The target is the HRDC domain-containing protein from Flavobacterium.

Target sequence: MNVKHFRVRVSGEHLQNDQNAINQFLNEVTVQKTATNFIAGMIDYWSVLVFYEPKILKPRESKESEKVSVLNYDELSQEEKNTLSSLKSWRTEKSSKLGLPQYMICHNSELMTIAKIRPHSIDELKRIKGFGENKISRYGNDIISLLQAS

Starting binder sequence: SQEDEDTLYELMRRVVMAFAQNPPPAESVQLALDDLVDAIRYLGLSYEQQVANLNYYLRENPAPGVDKEEILRRIRRML

Predicted starting complex, target first:
Amino acid sequence: MNVKHFRVRVSGEHLQNDQNAINQFLNEVTVQKTATNFIAGMIDYWSVLVFYEPKILKPRESKESEKVSVLNYDELSQEEKNTLSSLKSWRTEKSSKLGLPQYMICHNSELMTIAKIRPHSIDELKRIKGFGENKISRYGNDIISLLQAS
Amino acid sequence: SQEDEDTLYELMRRVVMAFAQNPPPAESVQLALDDLVDAIRYLGLSYEQQVANLNYYLRENPAPGVDKEEILRRIRRML
């Protein structure tokens, strides 16, 4: 846990500059909590303590290490690459319909893993790294149906 | 959020692993970069944040022979 202090003066001339400084810092770190206090005096300002970690995600120590992941496209056979193309087309349709970026539906590595292991059921999707209950609930039936039709 | 941070870490890890291969497979590299850059754009993160994130990642997870500057150049060009 790290801490940094900022002073955000409320006068119009200084406010924007002081806000820019804290906002730039907030973009560079993961904020854990803040503590603020208004200090009244000859110059009014907000005293801000930002409790933070570097903006690097520590891996969760979890059961994810036991799950399957395919990271190398060249490990896929031609049939598996064809399956991947179908999955990518499906993801493009979902992205358009839901207004979500493609990675929020499925990562390319998750699609490669699906193409490789070719799950036959919802329970087999649980083996895929990064594929939690939310993704299975939202997309699992579509994926299984797509694989059965091909 | 914590899920977003876990996702960014995993996507960064996948980019570094693709580049660590000798030679880096072009399709695997592009697929990994596509995921990472899509997440960077959606979350509104800056290129400078990715410089810091990659530097920190490689300090904690050394990858000799990985061309860090090429990774960063590819990210910048795609953003």
């Amino acid at each position: 846990m790290n801490v940094k202090h900022f002073r955000v003066r409320v006068s119009g001339e200084h406010l924007q500059n002081d806000q820019n400084a804290i906002n730039q810092f907030l973009n560079e770190v993961t904020v854990q909590k803040t503590a603020t206090n208004f200090i009244a005096g000859m110059i009014d300002y907000w005293s801000v303590l930002v409790f933070y970690e570097p903006k690097i995600l520590k891996p969760r120590e979890s059961k994810e290490s036991e799950k399957v992941s395919v990271l190398n496209y060249d490990e896929l056979s031609q049939e598996e690459k064809n399956t991947l193309s179908s999955l990518k087309s499906w993801r493009t349709e979902k992205s358009s319909k839901l207004g979500l970026p493609q990675y929020m539906i499925c990562h390319n590595s998750e699609l490669m893993t699906i193409a490789k292991i070719r799950p036959h059921s919802i329970d087999e999707l649980k083996r895929i790294k990064g594929f939690g209950e939310n993704k299975i609930s939202r997309y699992g039936n579509d994926i299984i149906s797509l694989l059965q039709a091909s | 959020s914590q899920e977003d941070e876990d996702t960014l870490y995993e996507l960064m890890r996948r980019v570094v692993m693709a580049f660590a291969q000798n030679p880096p497979p072009a399709e695997s590299v592009q697929l990994a970069l596509d995921d990472l850059v899509d997440a960077i754009r959606y979350l509104g993160l800056s290129y400078e944040q990715q410089v810091a994130n990659l530097n920190y990642y490689l300090r904690e997870n050394p990858a000799p022979g990985v061309d860090k500057e090429e990774i960063l150049r590819r990210i910048r060009r795609m953003l």

All structures and binding effects described here are computed predictions, not measurements.

The first step is Y42L, in the binder's second helix, where Tyr42 rests against target Pro101, Tyr103 and Met104. The change is predicted to be damaging, so the starting sequence remains the working design. The variant cannot be placed reliably on the target. Leucine is hydrophobic, but it probably cannot cover this patch as a broad aromatic ring does.

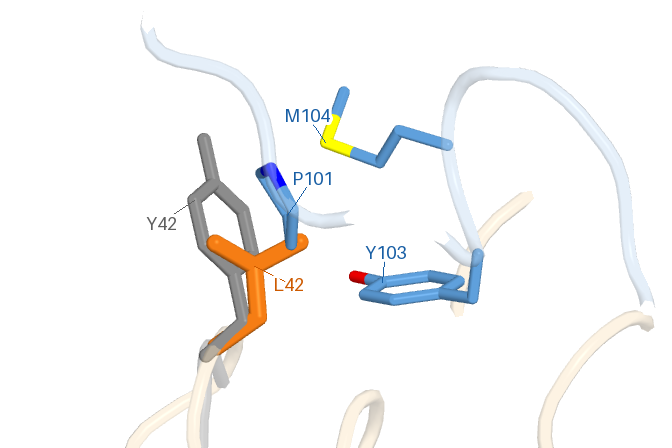
Y42L laid onto the earlier pose, with the old side chain gray, the new one orange, and target Pro101, Tyr103 and Met104 blue. Each close-up shows one of several predicted models, with close polar atoms joined by dashes; the discussion ignores those that don't recur across predictions.

Q49E puts a charge on a third-helix glutamine that hydrogen-bonds to the backbone of target Asn27. The calculation disfavors it, and Gln49 stays. No dependable binding arrangement emerges, perhaps because glutamate, though similar in shape, cannot donate a hydrogen bond as the amide can.

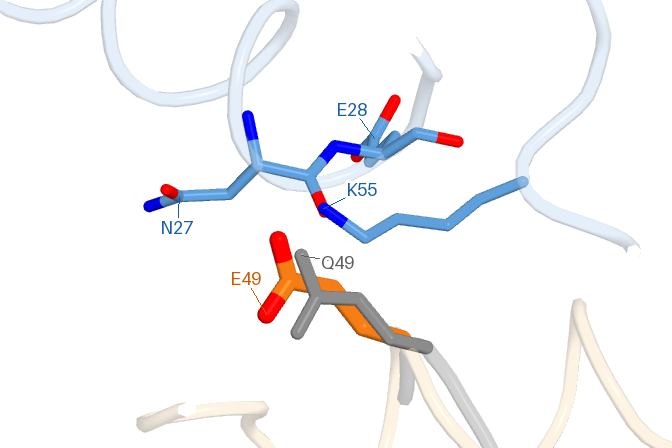
Q49E laid onto the earlier pose, near target Asn27, Glu28 and Lys55.

A39Y enlarges a second-helix alanine that lies against target Tyr103. This is predicted to be harmful and is dropped. The binder's placement becomes uncertain; a small residue may be what leaves room for the target's ring.

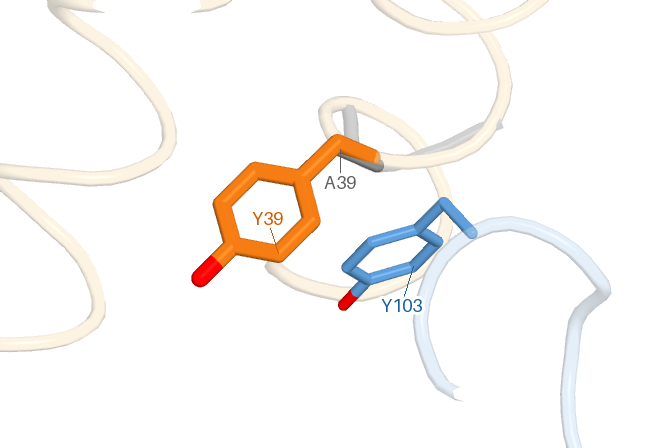
A39Y laid onto the earlier pose, beside target Tyr103.

Binder Ser28, also in the second helix, hydrogen-bonds to target Asn72 and the backbone of Tyr73. Lengthening it with S28Q is disfavored by the calculation, so serine remains. The new contacts cannot be trusted, but glutamine plausibly carries its polar group too far out for the same partners.

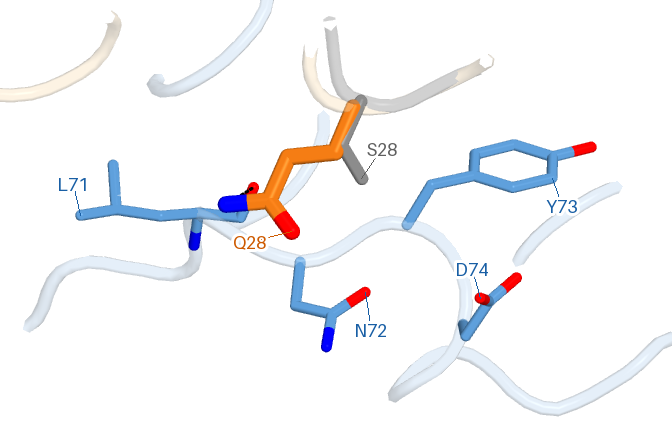
S28Q with target Leu71, Asn72, Tyr73 and Asp74.

L45Q alters a binder loop residue that has no consistent contact with the target. It is predicted to be tolerated, without a gain, and is not adopted. Glutamine finds no lasting partner either, which may explain the indifference, although the binder's modelled position shifts.

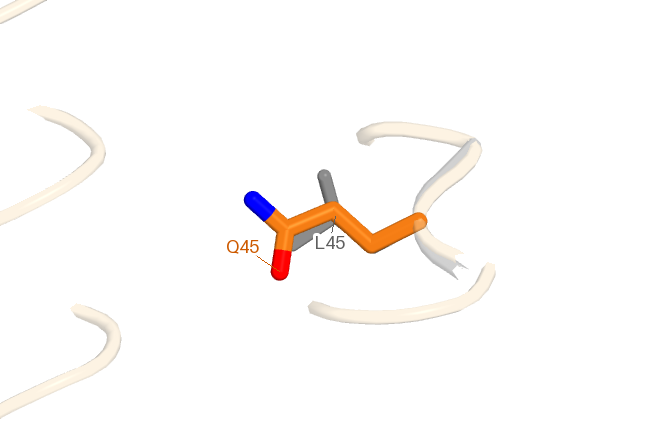
L45Q, with the old binder laid onto the new pose and no target residue near enough to draw.

In the second helix, binder Asp38 hydrogen-bonds to the backbone of target Gln102 and Tyr103 and leans on the latter. D38F is predicted to be damaging and is set aside. The model settles on no convincing complex, probably because a phenyl ring cannot accept those backbone hydrogen bonds.

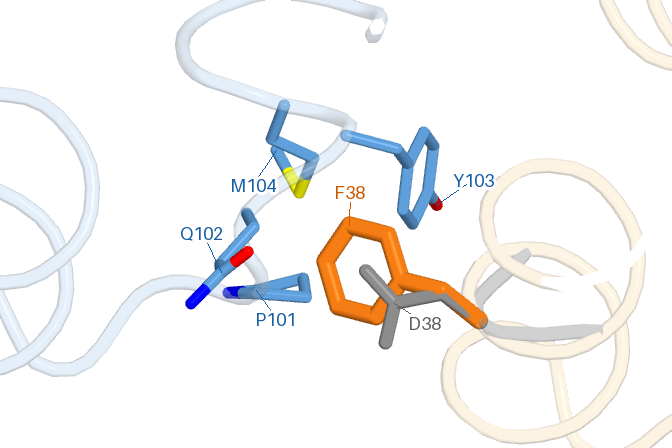
D38F laid onto the earlier pose, with target Pro101 through Met104.

S28G removes the binder side chain at the site of the bonds to target Asn72 and Tyr73. The calculation disfavors the change, and Ser28 is retained. Again the pose is unreliable. With both a longer side chain and none faring worse, a short polar group seems to suit this spot; glycine may also loosen the helix.

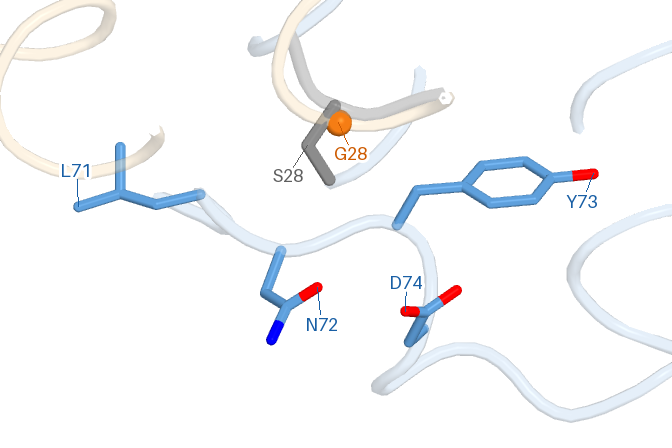
S28G with target Leu71, Asn72, Tyr73 and Asp74.

The next step, T7E, replaces a first-helix threonine that sits against target Tyr103. It is predicted to be harmful and is not kept. Where the variant would sit is unclear, but a longer, charged side chain may be a poor neighbor for that ring.

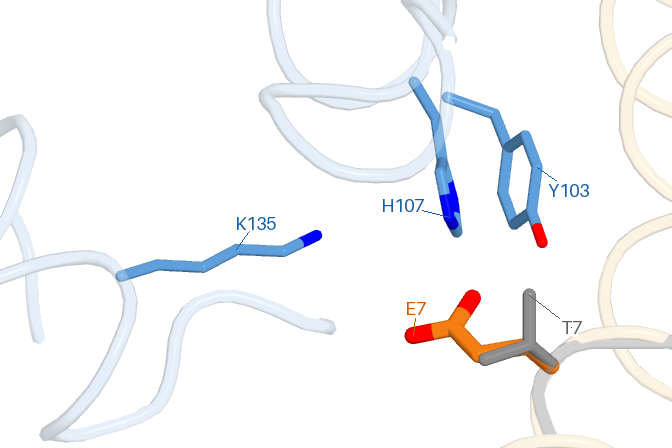
T7E laid onto the earlier pose, near target Tyr103, His107 and Lys135.

L43Y changes a second-helix leucine that only grazes target Tyr103. The calculation disfavors it, leaving the working design as it was. No trustworthy pose results, and so faint an original contact does not explain why.

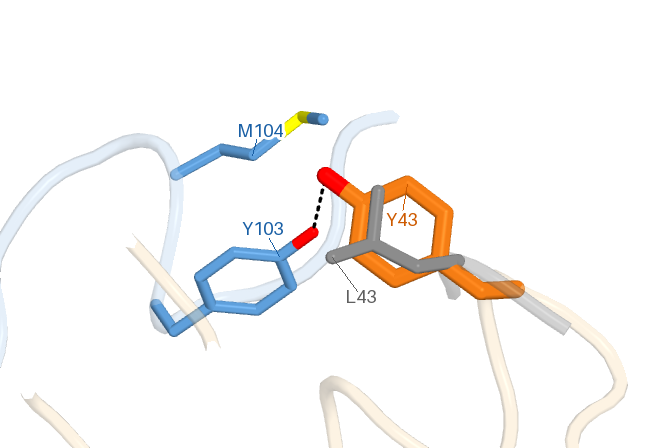
L43Y beside target Tyr103 and Met104.

N53R changes a third-helix asparagine that just brushes target Lys55. It is predicted to be advantageous and enters the working design. Arg53 has no steady target partner in this model, while binder Arg14 gains a hydrogen bond to target Ser69 and loses one to His107. The benefit may be indirect, as these contacts offer no clear cause.

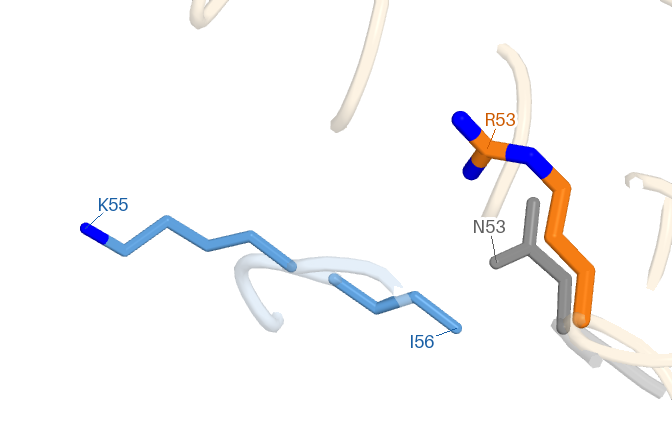
N53R near target Lys55 and Ile56.

D38E adds a methylene to the binder aspartate that bonds to the backbone of target Gln102 and Tyr103. The calculation strongly favors it, and it is carried forward with N53R. Glu38 keeps those bonds and the contact with Tyr103, and now also lies against target Pro101 and Gln102. Taken with D38F, this suggests that the loop needs a hydrogen-bond acceptor, and that the longer stem adds useful packing.

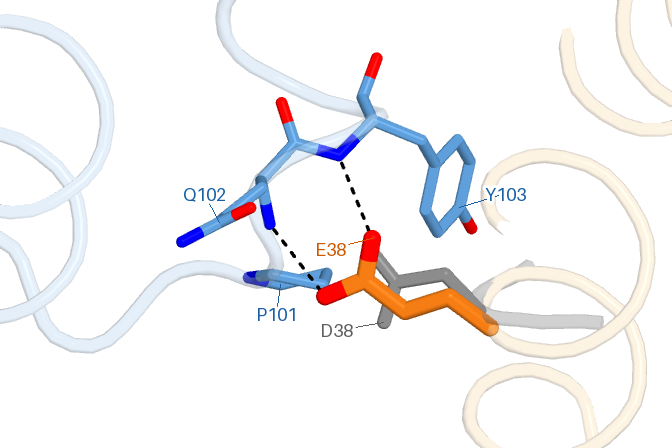
D38E with target Pro101, Gln102 and Tyr103.

D6N neutralizes a first-helix aspartate that, in the working design, makes only glancing contact with target Pro59. The change is predicted to be harmless but no improvement, so Asp6 stays. Asn6 merely skims target Leu57, suggesting a peripheral site where this charge matters little.

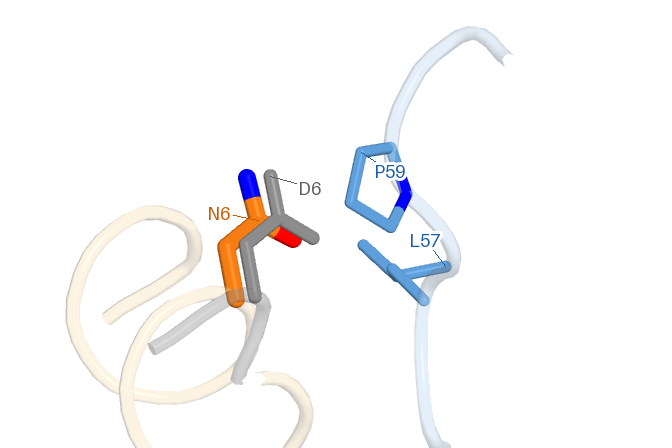
D6N near target Leu57 and Pro59.

Binder Leu31, in the second helix, nestles among target Tyr73, Asn108 and Met112, and its backbone hydrogen-bonds to Asn108. L31F is predicted to be severely damaging and is discarded. Phenylalanine keeps these contacts and also reaches target Leu84, while binder Arg14 gains a hydrogen bond to target Ser109. The contacts alone do not account for the loss, though the rigid ring may crowd the pocket. Touching more residues need not mean fitting better.

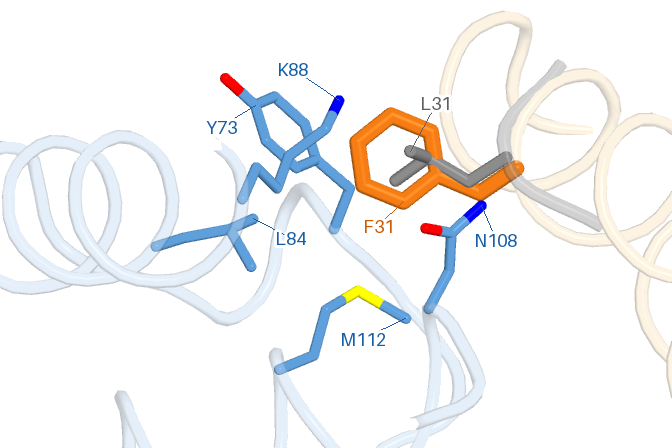
L31F among target Tyr73, Leu84, Lys88, Asn108 and Met112.

E27F places a ring where a second-helix glutamate leans on target Tyr73. It is disfavored by the calculation and goes no further. Phe27 still meets Tyr73, but binder Tyr9 loses contact with target Pro59, and binder Tyr56 with target Ile56. The bulkier group may disturb the fit elsewhere in the interface.

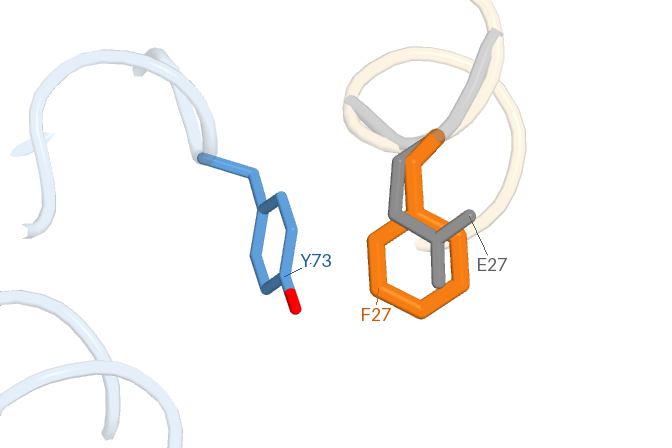
E27F beside target Tyr73.

In the first helix, binder Met17 lies against target Leu71. M17I is predicted to be tolerated, with no clear advantage, and is not taken up. Isoleucine keeps the contact, and binder Arg14 picks up a hydrogen bond to target Ser109. Either hydrophobic side chain appears adequate here.

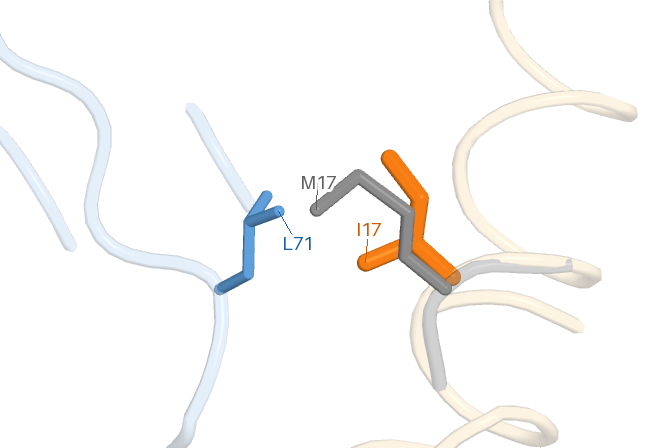
M17I beside target Leu71.

A52L enlarges a third-helix alanine that touches target Pro54. The step is predicted to be harmful, so alanine remains. Leucine touches the same proline and gains no other partner, so its bulk may simply hinder a close approach.

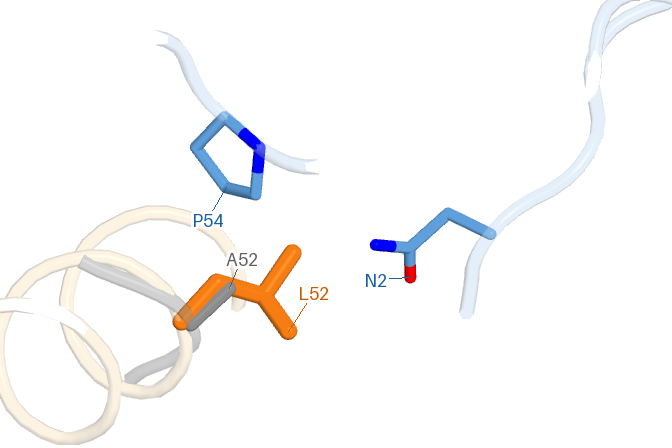
A52L with target Asn2 and Pro54.

R14Q shortens and neutralizes a first-helix arginine that hydrogen-bonds to target Ser69 and rests against Leu71 and Ser109. It is predicted to be highly advantageous and joins the working design. Gln14 gives up Ser69, stays against Leu71 and hydrogen-bonds to Ser109, while binder Glu10 forms a salt bridge with target Lys129. Removing a positive charge near that lysine may ease repulsion and free Glu10 to pair with it.

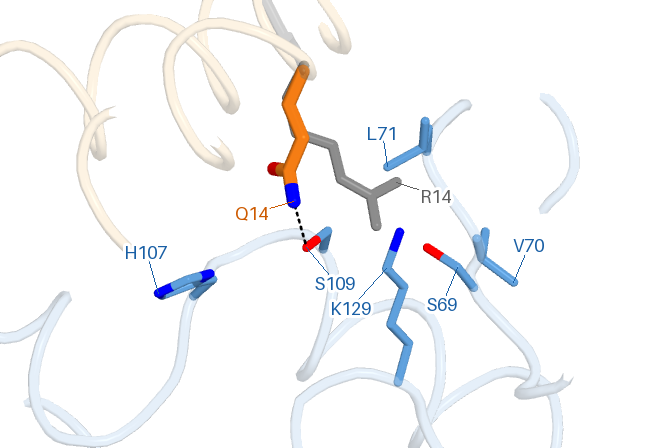
R14Q with target Ser69, Leu71, His107, Ser109 and Lys129.

L31V shortens the binder leucine lodged among target Tyr73, Asn108 and Met112. The calculation strongly disfavors it, and Leu31 is kept. Valine preserves the backbone hydrogen bond and packing with Asn108 but no longer reaches Tyr73 or Met112. It probably underfills a pocket that phenylalanine overfills.

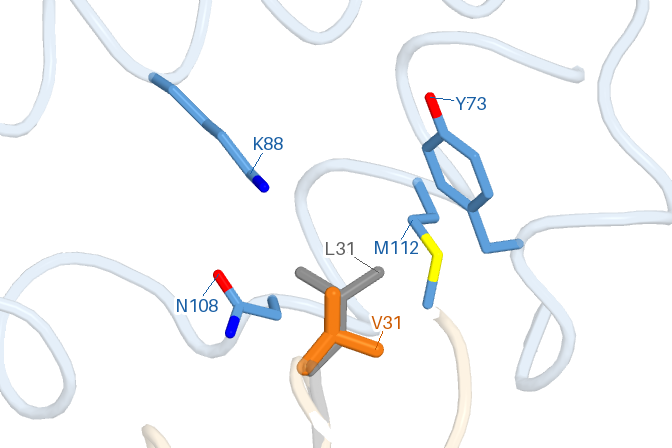
L31V among target Tyr73, Lys88, Asn108 and Met112.

The best design overall carries N53R, D38E and R14Q. The calculation strongly favors it over the start and models its interface with confidence.

Final binder sequence: SQEDEDTLYELMRQVVMAFAQNPPPAESVQLALDDLVEAIRYLGLSYEQQVARLNYYLRENPAPGVDKEEILRRIRRML

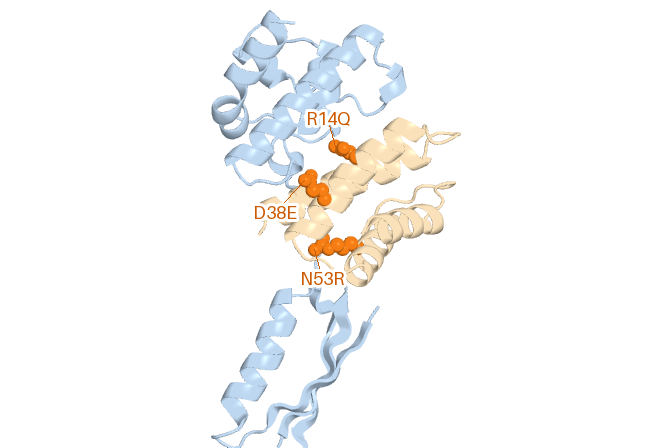
The final complex, with the target pale blue, the binder pale orange, and the R14Q, D38E and N53R side chains as orange spheres.

The predictions favor a binder whose second helix carries the core of the interface. That means leucine at 31 for the pocket of target Tyr73, Asn108 and Met112, serine at 28 for target Asn72 and Tyr73, and glutamate at 38 for the backbone of target Gln102 and Tyr103. Around target Tyr103, they favor the binder's aromatic Tyr42 and compact Ala39 and Thr7. Binder Asp35 also hydrogen-bonds to target Asn108, though no step tests it.

On the flanking helices, the predictions prefer neutral, polar glutamine at 14, with binder Glu10 pairing with target Lys129. They also prefer arginine at 53, which lies against target Ile56 in the final model, although the source of its benefit is uncertain. They argue against resizing binder positions 28 or 31, adding bulk at 39, 43 or 52, putting phenylalanine at 27 or 38, trading the ring at 42 for leucine, and introducing glutamate at 7 or 49.